Interviewer: The target is the DUF6504 domain-containing protein from an Anaerolineae bacterium, with this sequence: MTDIEYFNDPIALMVTINAMGEVSPRQFDWRDQQYTIVSVGRQWQTEDGRHVLVEIPNGDRFELHLDRADLRWRIIKAWRTLAAV

The starting minibinder is: SYYILRIEVFRKAGDPGNPLLQSAPEVKAVFELDGDGEVEFELKKQVKNEEELLDAMKEAAKEVKKALGLPEDADVTLRAEILDPEEAEEAQ

A model of the two together, with the target as the first chain:
């Protein structure tokens, strides 16, 4: 079961830069928890900045937003798997 | 107006050299924070927009490889933080 939640939380982001200069998000700190990114999905640009979909090991997905105005990363949306009883 | 990209690089204490980091072209440089880890060095760059931010991160990766003696084809993992000028002064 997947629930959709909306946020506007700032995050700390750790990135890897490869030999070709490509930047990939690898880990984020959110609400005093560290989340390792195992897959980077769709990326797109809007008037408000860059959006990146990421997946963590348990299959939960997050939409990260790099805000054009202040250049800071935030979580704005999450698709989290809720535990069944 | 402008923002300060602050990059901190940490070295894991007690790991004088990972052979995989030194010998494999696809192995990324790994920097881990311990409870008692030390900042290896710090880079600050002025950035005004996303294009400058991405360029600054690419240049910082090159500077890190040079400073730490890493191969040019190594991946570099960085902790990056955006500060406004007032925050950057307080963080010093």
């Amino acid at each position: 079961m997947t629930d959709i939640e909306y946020f506007n939380d700032p995050i700390a982001l750790m990135v890897t830069i490869n030999a070709m200069g490509e930047v990939s998000p690898r880990q984020f700190d959110w609400r005093d928890q560290q989340y390792t990114i195992v897959s980077v999905g769709r990326q797109w640009q809007t008037e408000d900045g860059r959006h990146v979909l990421v997946e963590i090991p348990n299959g939960d997905r997050f939409e990260l937003h790099l805000d054009r105005a202040d250049l800071r990363w935030r979580i704005i949306k999450a698709w989290r798997t809720l535990a069944a009883v | 107006s402008y923002y300060i990209l602050r990059i901190e690089v940490f070295r894991k204490a007690g790991d004088p050299g990972n052979p995989l980091l030194q010998s494999a072209p696809e192995v990324k440089a790994v920097f881990e924070l311990d409870g008692d880890g030390e900042v290896e060095f710090e880079l600050k760059k002025q950035v005004k927009n996303e294009e400058e931010l991405l360029d600054a991160m690419k240049e910082a990766a090159k500077e890190v490889k040079k400073a730490l003696g890493l191969p040019e084809d190594a991946d570099v993992t960085l902790r990056a933080e955006i500060l406004d000028p007032e925050e950057a002064e307080e963080a010093q």

Designer: Every structure and binding outcome here comes from computation, not measurement.

Interviewer: Suppose Glu50 to Lys is introduced into the binder. What happens to its binding?

Designer: It likely weakens a great deal. Glu50, in the binder's second helix, forms a salt bridge with target Arg50, hydrogen-bonds to target Gln45 and rests against target Leu66. With lysine, the binder cannot be placed reliably. A positive charge facing that arginine is a plausible cause.

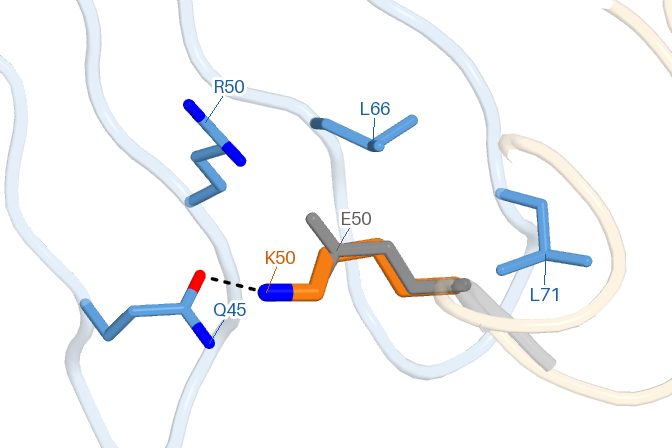
Binder Glu50 to Lys, with the old side chain gray, the new one orange, and target Gln45, Arg50, Leu66 and Leu71 blue. Only one of the repeated predictions is pictured each time, with dashes for its possible hydrogen bonds; the text goes by what most predictions agree on, which may be fewer bonds.

Interviewer: Up, down or flat: binding after Glu50 to Arg?

Designer: Down, and predicted to be far below the starting design. Again no trustworthy bound arrangement emerges. Both positive replacements give up the acid that pairs with target Arg50, which suggests that charge matters here.

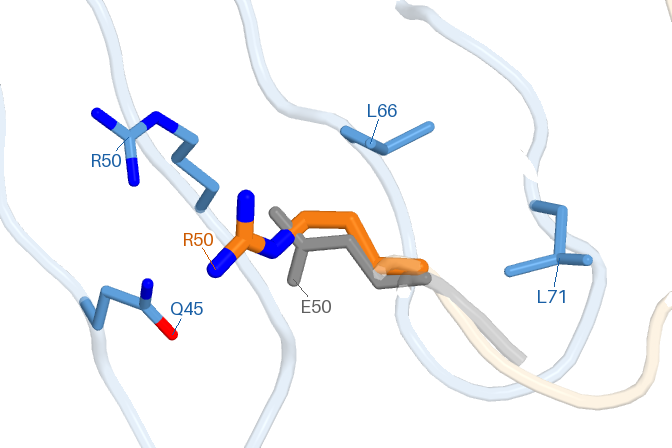
Binder Glu50 to Arg, beside target Gln45, Arg50, Leu66 and Leu71.

Interviewer: Is Lys28 to Arg likely to harm binding?

Designer: No, it is predicted to be neutral. Neither side chain keeps a steady hold on the target from this binder loop, and the charge is conserved. The starting design stays in place.

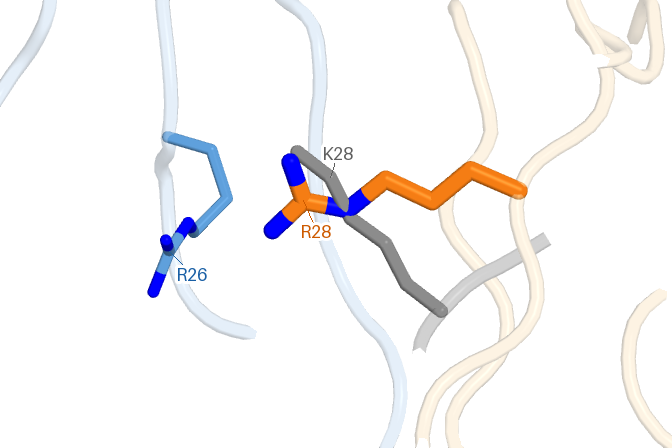
Binder Lys28 to Arg, with the old binder laid onto the new pose and target Arg26 drawn.

Interviewer: Does Val76 to Gln favor binding or disfavor it?

Designer: The prediction disfavors it. Val76, in the binder's third strand, makes a backbone hydrogen bond with the backbone of target Ile17. With glutamine, the binder's placement becomes uncertain. Glutamine has the same backbone atoms, so the loss may reflect valine's stronger preference for a strand shape.

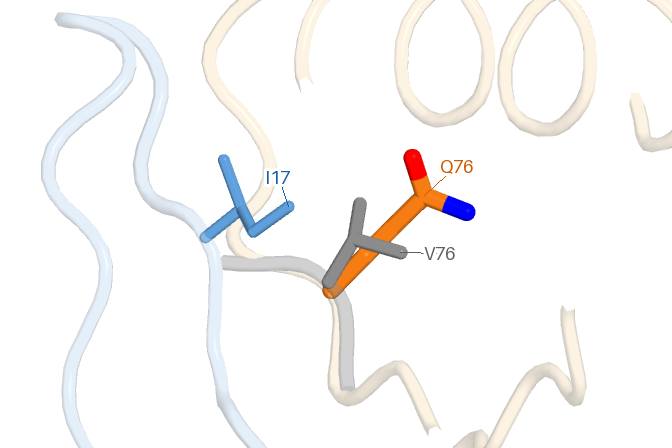
Binder Val76 to Gln, near target Ile17.

Interviewer: How does the Leu78 to Phe variant fare against the best design so far?

Designer: It fares better in the prediction and is carried forward. Leu78, also in the third strand, pairs its backbone with target Val15 and touches target Ile17. Phenylalanine keeps both contacts and also leans on Val15, probably covering this nonpolar patch more fully. Elsewhere, binder Ala80 gains a backbone hydrogen bond with target Leu13, while binder Glu50 loses its close packing against target Arg50.

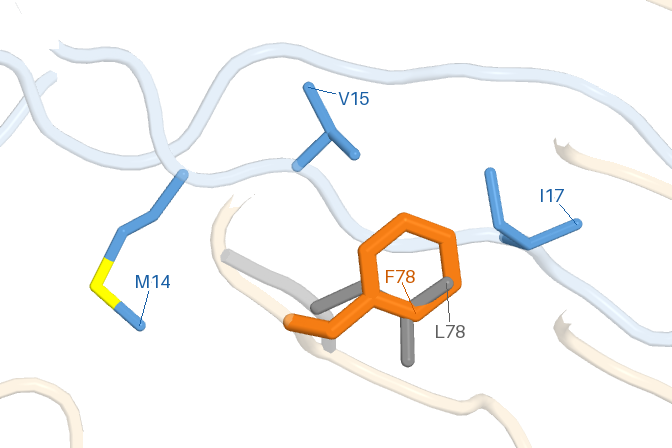
Binder Leu78 to Phe, with target Met14, Val15 and Ile17.

Interviewer: Suppose Ile82 to Thr is added. What happens?

Designer: Binding is expected to improve, making this the best design so far. Ile82, farther along the binder's third strand, lies against target Leu71 and Arg72. Threonine retains those contacts and adds a hydrogen bond to the Leu71 backbone. Its branched shape suits a strand, and its hydroxyl probably supplies the advantage.

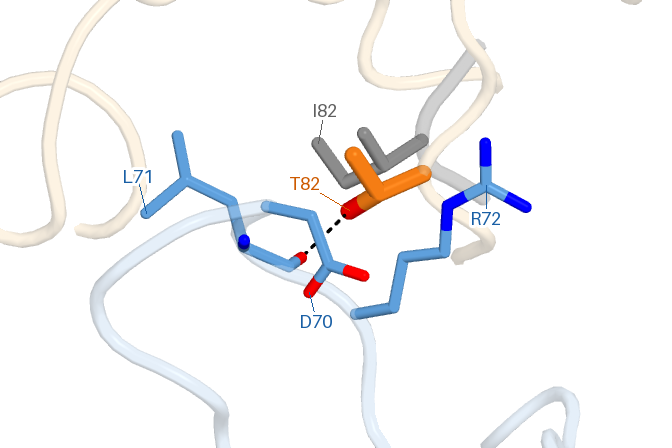
Binder Ile82 to Thr, with target Asp70, Leu71 and Arg72.

Interviewer: After Ala61 to Asp, is binding up, down or flat?

Designer: Down, as modelled. Ala61 meets target Ile17 from the binder's second helix. Aspartate still touches it, but a charge is probably unwelcome against that hydrophobic side chain. Binder Val76 also loses its backbone bond to Ile17, and binder Asp75 loses contact with target Thr16 and Asn18.

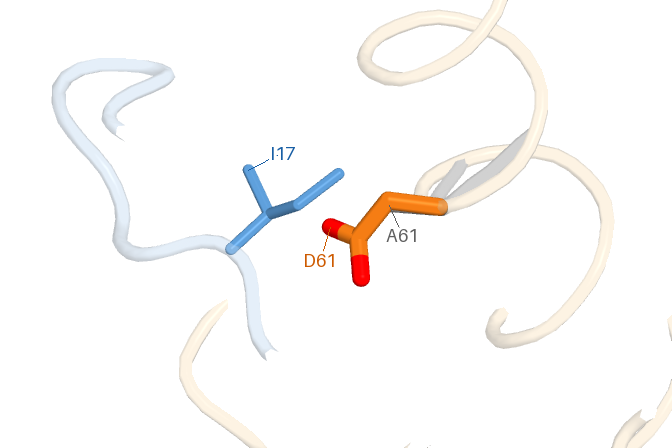
Binder Ala61 to Asp, next to target Ile17.

Interviewer: Is Ala80 to Ile likely to be harmful?

Designer: Yes, predicted binding weakens. This third-strand position keeps its backbone bond with target Leu13, and isoleucine adds contact with target Val15. Binder Thr82 even gains a backbone hydrogen bond to target Arg72. These gains don't explain the decline, though crowding by the larger side chain is possible.

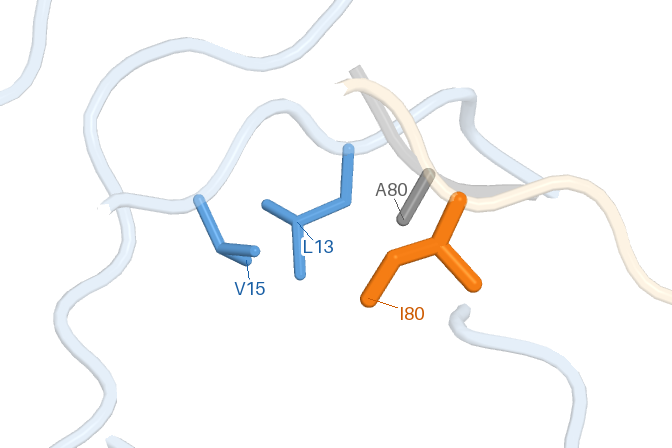
Binder Ala80 to Ile, with target Leu13 and Val15.

Interviewer: Does Asp84 to Glu favor binding or disfavor it?

Designer: It strongly disfavors binding in the model. Asp84, in a binder loop, forms a salt bridge with target Arg72, whereas the longer glutamate only grazes it. Binder Tyr3 loses target Leu71, and binder Met57 trades target Val23 for Ile17. The interface seems to shift, so the lost bridge need not be the cause.

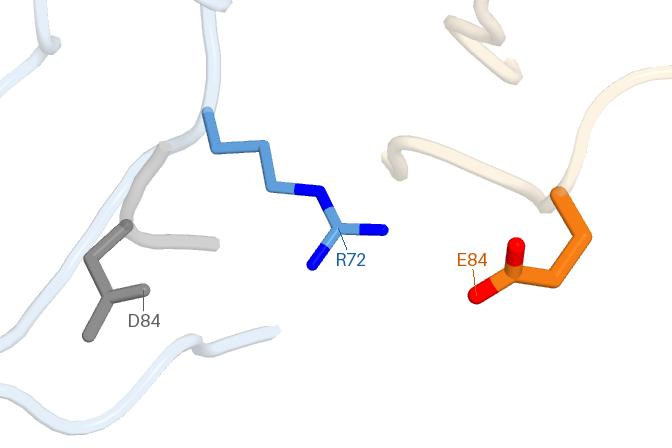
Binder Asp84 to Glu near target Arg72, with the old binder laid onto the new pose.

Interviewer: How does the Thr82 to Met variant fare?

Designer: Far worse than the best design so far, by prediction. Methionine still touches target Leu71 and Arg72, but lacks the hydroxyl for the bond to the Leu71 backbone. Binder Tyr3 loses its hydrogen bond to target Ala69 and its contact with Leu71, and binder Glu87 loses its salt bridge with Arg72. The longer side chain may be displacing its neighbors.

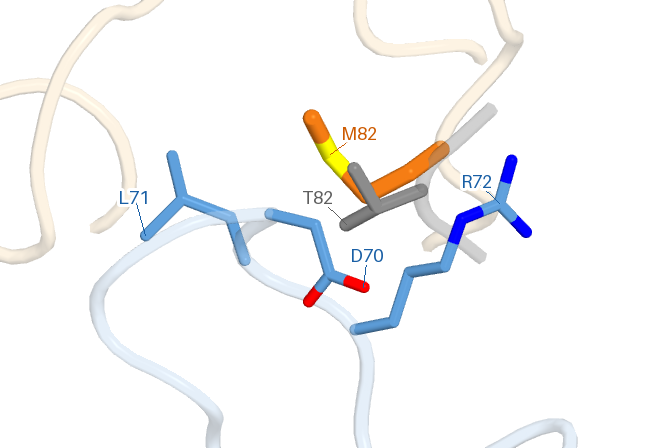
Binder Thr82 to Met, with target Asp70, Leu71 and Arg72.

Interviewer: Suppose the change is Asp75 to Thr. What happens to binding?

Designer: It is expected to weaken sharply. Both residues touch target Thr16 and Asn18 from the loop before the binder's third strand. Farther away, binder Thr82 gains a backbone hydrogen bond to target Arg72, and binder Tyr3 loses target Leu71. The contacts leave so large a drop unexplained.

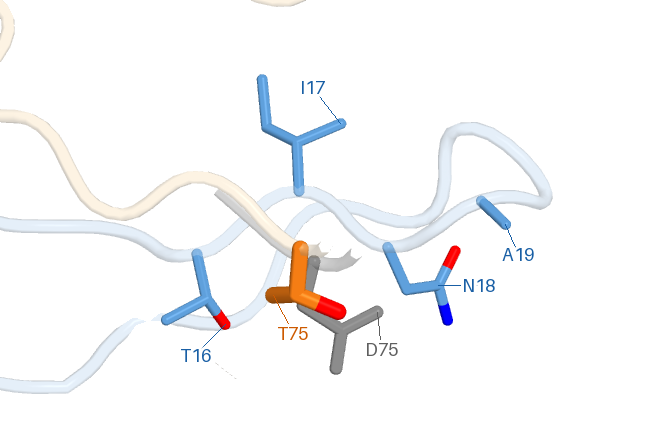
Binder Asp75 to Thr, with target Thr16, Ile17, Asn18 and Ala19.

Interviewer: Up, down or flat after Thr82 to Val?

Designer: Predicted binding goes down. Valine has nearly threonine's shape and still meets target Leu71 and Arg72, but the hydrogen bond to the Leu71 backbone disappears, as does binder Tyr3's contact with that leucine. With isoleucine, methionine and valine all trailing threonine, the hydroxyl looks like the useful feature.

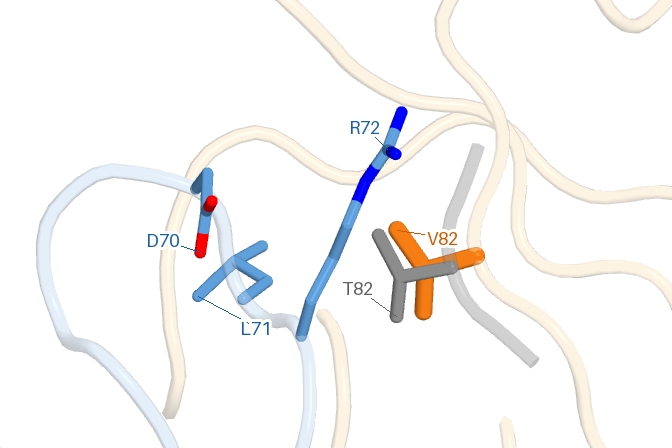
Binder Thr82 to Val, with target Asp70, Leu71 and Arg72.

Interviewer: Is Asn49 to Leu likely to hurt?

Designer: Yes, the computed loss is large. Asn49, in the loop before the binder's second helix, only brushes target Leu71, while leucine settles against target Arg68. Binder Tyr3 loses target Ala69, Asp70 and Leu71. Meanwhile, binder Arg11 bonds to the Ala69 backbone, binder Pro25 meets Leu71, and binder Glu50 touches target Gly49. This suggests that the binder sits differently, and less favorably.

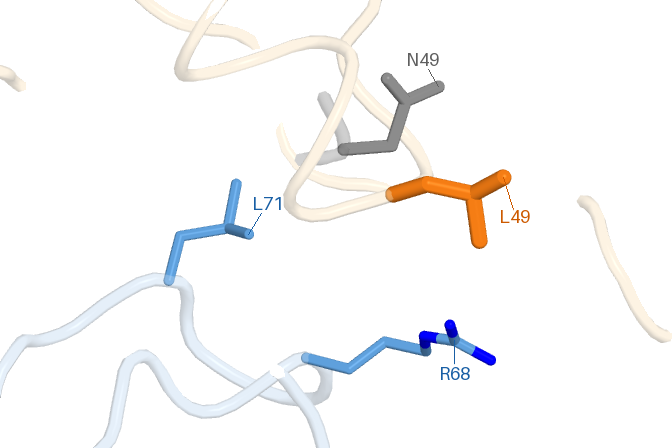
Binder Asn49 to Leu, with target Arg68 and Leu71.

Interviewer: Is binding favored or disfavored by Phe78 to Asp?

Designer: Heavily disfavored, the prediction says. Binder Phe78 covers target Val15 and Ile17 while pairing with the Val15 backbone. Aspartate leaves no dependable model of the complex, probably because it puts a small charged group, poorly suited to strands, on a hydrophobic patch.

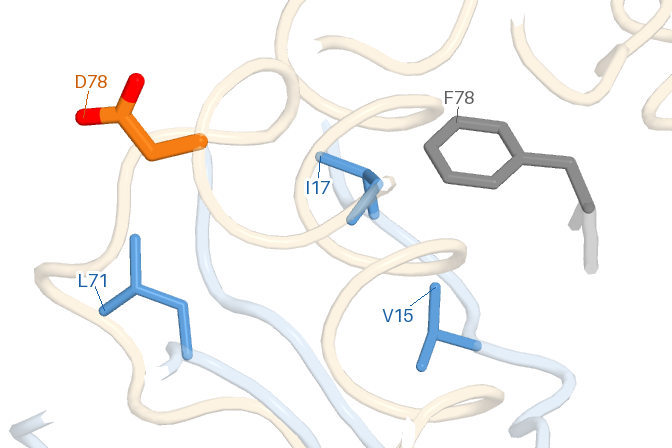
Binder Phe78 to Asp, with the variant laid onto the earlier design's pose beside target Val15, Ile17 and Leu71.

Interviewer: How does the Leu53 to Met variant compare with the best design so far?

Designer: It is predicted to fare better, and the change is kept. Leu53, in the binder's second helix, touches target Leu66. Methionine holds that contact and also reaches target Leu71. Its longer, flexible, nonpolar chain seems suited to spanning the two leucines.

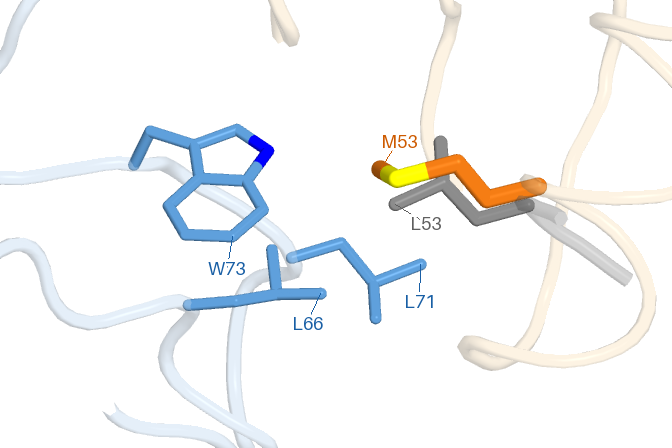
Binder Leu53 to Met, with target Leu66, Leu71 and Trp73.

Interviewer: Suppose Asp84 to Thr goes into that design. What happens?

Designer: Little change is predicted, so aspartate stays. Its salt bridge with target Arg72 gives way to a faint contact, and binder Arg79 picks up target Met14. The bridge therefore appears dispensable, at least in this design, and its loss alone is an unlikely explanation for the glutamate result.

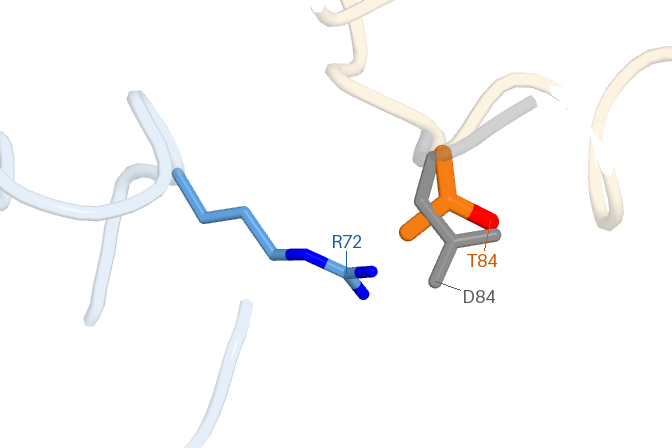
Binder Asp84 to Thr, near target Arg72.

Interviewer: Up, down or flat: binding after Ala29 to Val?

Designer: Far down, as computed. Neither residue in this binder loop makes lasting contact with the target. Yet binder Tyr3 loses target Asp70 and Leu71, binder Met57 loses target Val23, and binder Pro25 gains Leu71. The effect is presumably indirect, perhaps from extra bulk altering the binder's own packing.

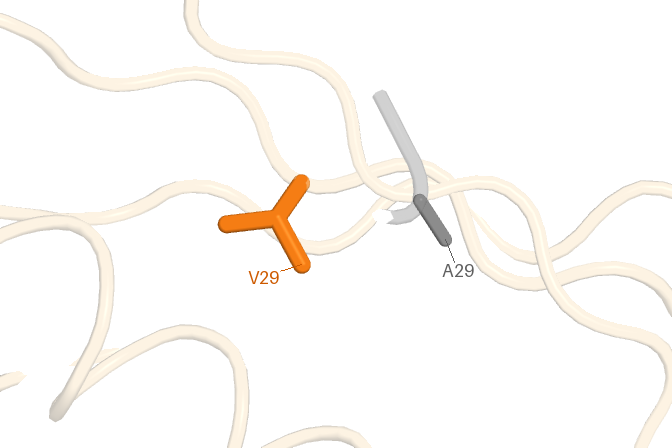
Binder Ala29 to Val, with the old binder laid onto the new pose and no target residue close enough to draw.

Interviewer: Which design is best overall?

Designer: The one combining Leu78 to Phe, Ile82 to Thr and Leu53 to Met. It is predicted to bind far better than the starting design, and its interface is modelled with confidence.

Its sequence is: SYYILRIEVFRKAGDPGNPLLQSAPEVKAVFELDGDGEVEFELKKQVKNEEEMLDAMKEAAKEVKKALGLPEDADVTFRAETLDPEEAEEAQ

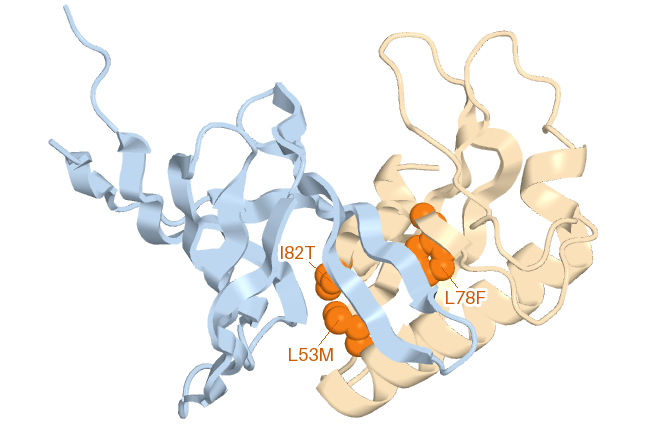
The whole final complex, with the target pale blue, the binder pale orange, and the changed side chains Met53, Phe78 and Thr82 as orange spheres.

Interviewer: What does this target want from a binder?

Designer: The predictions favor a binder strand paired with the target's, with backbone bonds from binder Val76, Phe78 and Ala80 to target Ile17, Val15 and Leu13. Along it, they prefer valine at 76, an aromatic ring at 78, a small residue at 80 and threonine at 82, whose hydroxyl can reach the target's Leu71 backbone.

On the binder's second helix, they favor an acid at 50 facing target Arg50, a long nonpolar chain at 53 across target Leu66 and Leu71, and a small nonpolar residue at 61 against target Ile17. Binder Tyr3 on target Ala69, Asp70 and Leu71 also looks worth preserving, since many weaker variants disturb it, though none changes it directly.

They argue against positive charge at binder position 50 and aspartate at 61 or 78. They also favor leaving binder Ala29, Asn49 and Asp75 alone and avoiding glutamate at 84, where threonine is tolerated. Even a modest loop change can cost much of the predicted binding.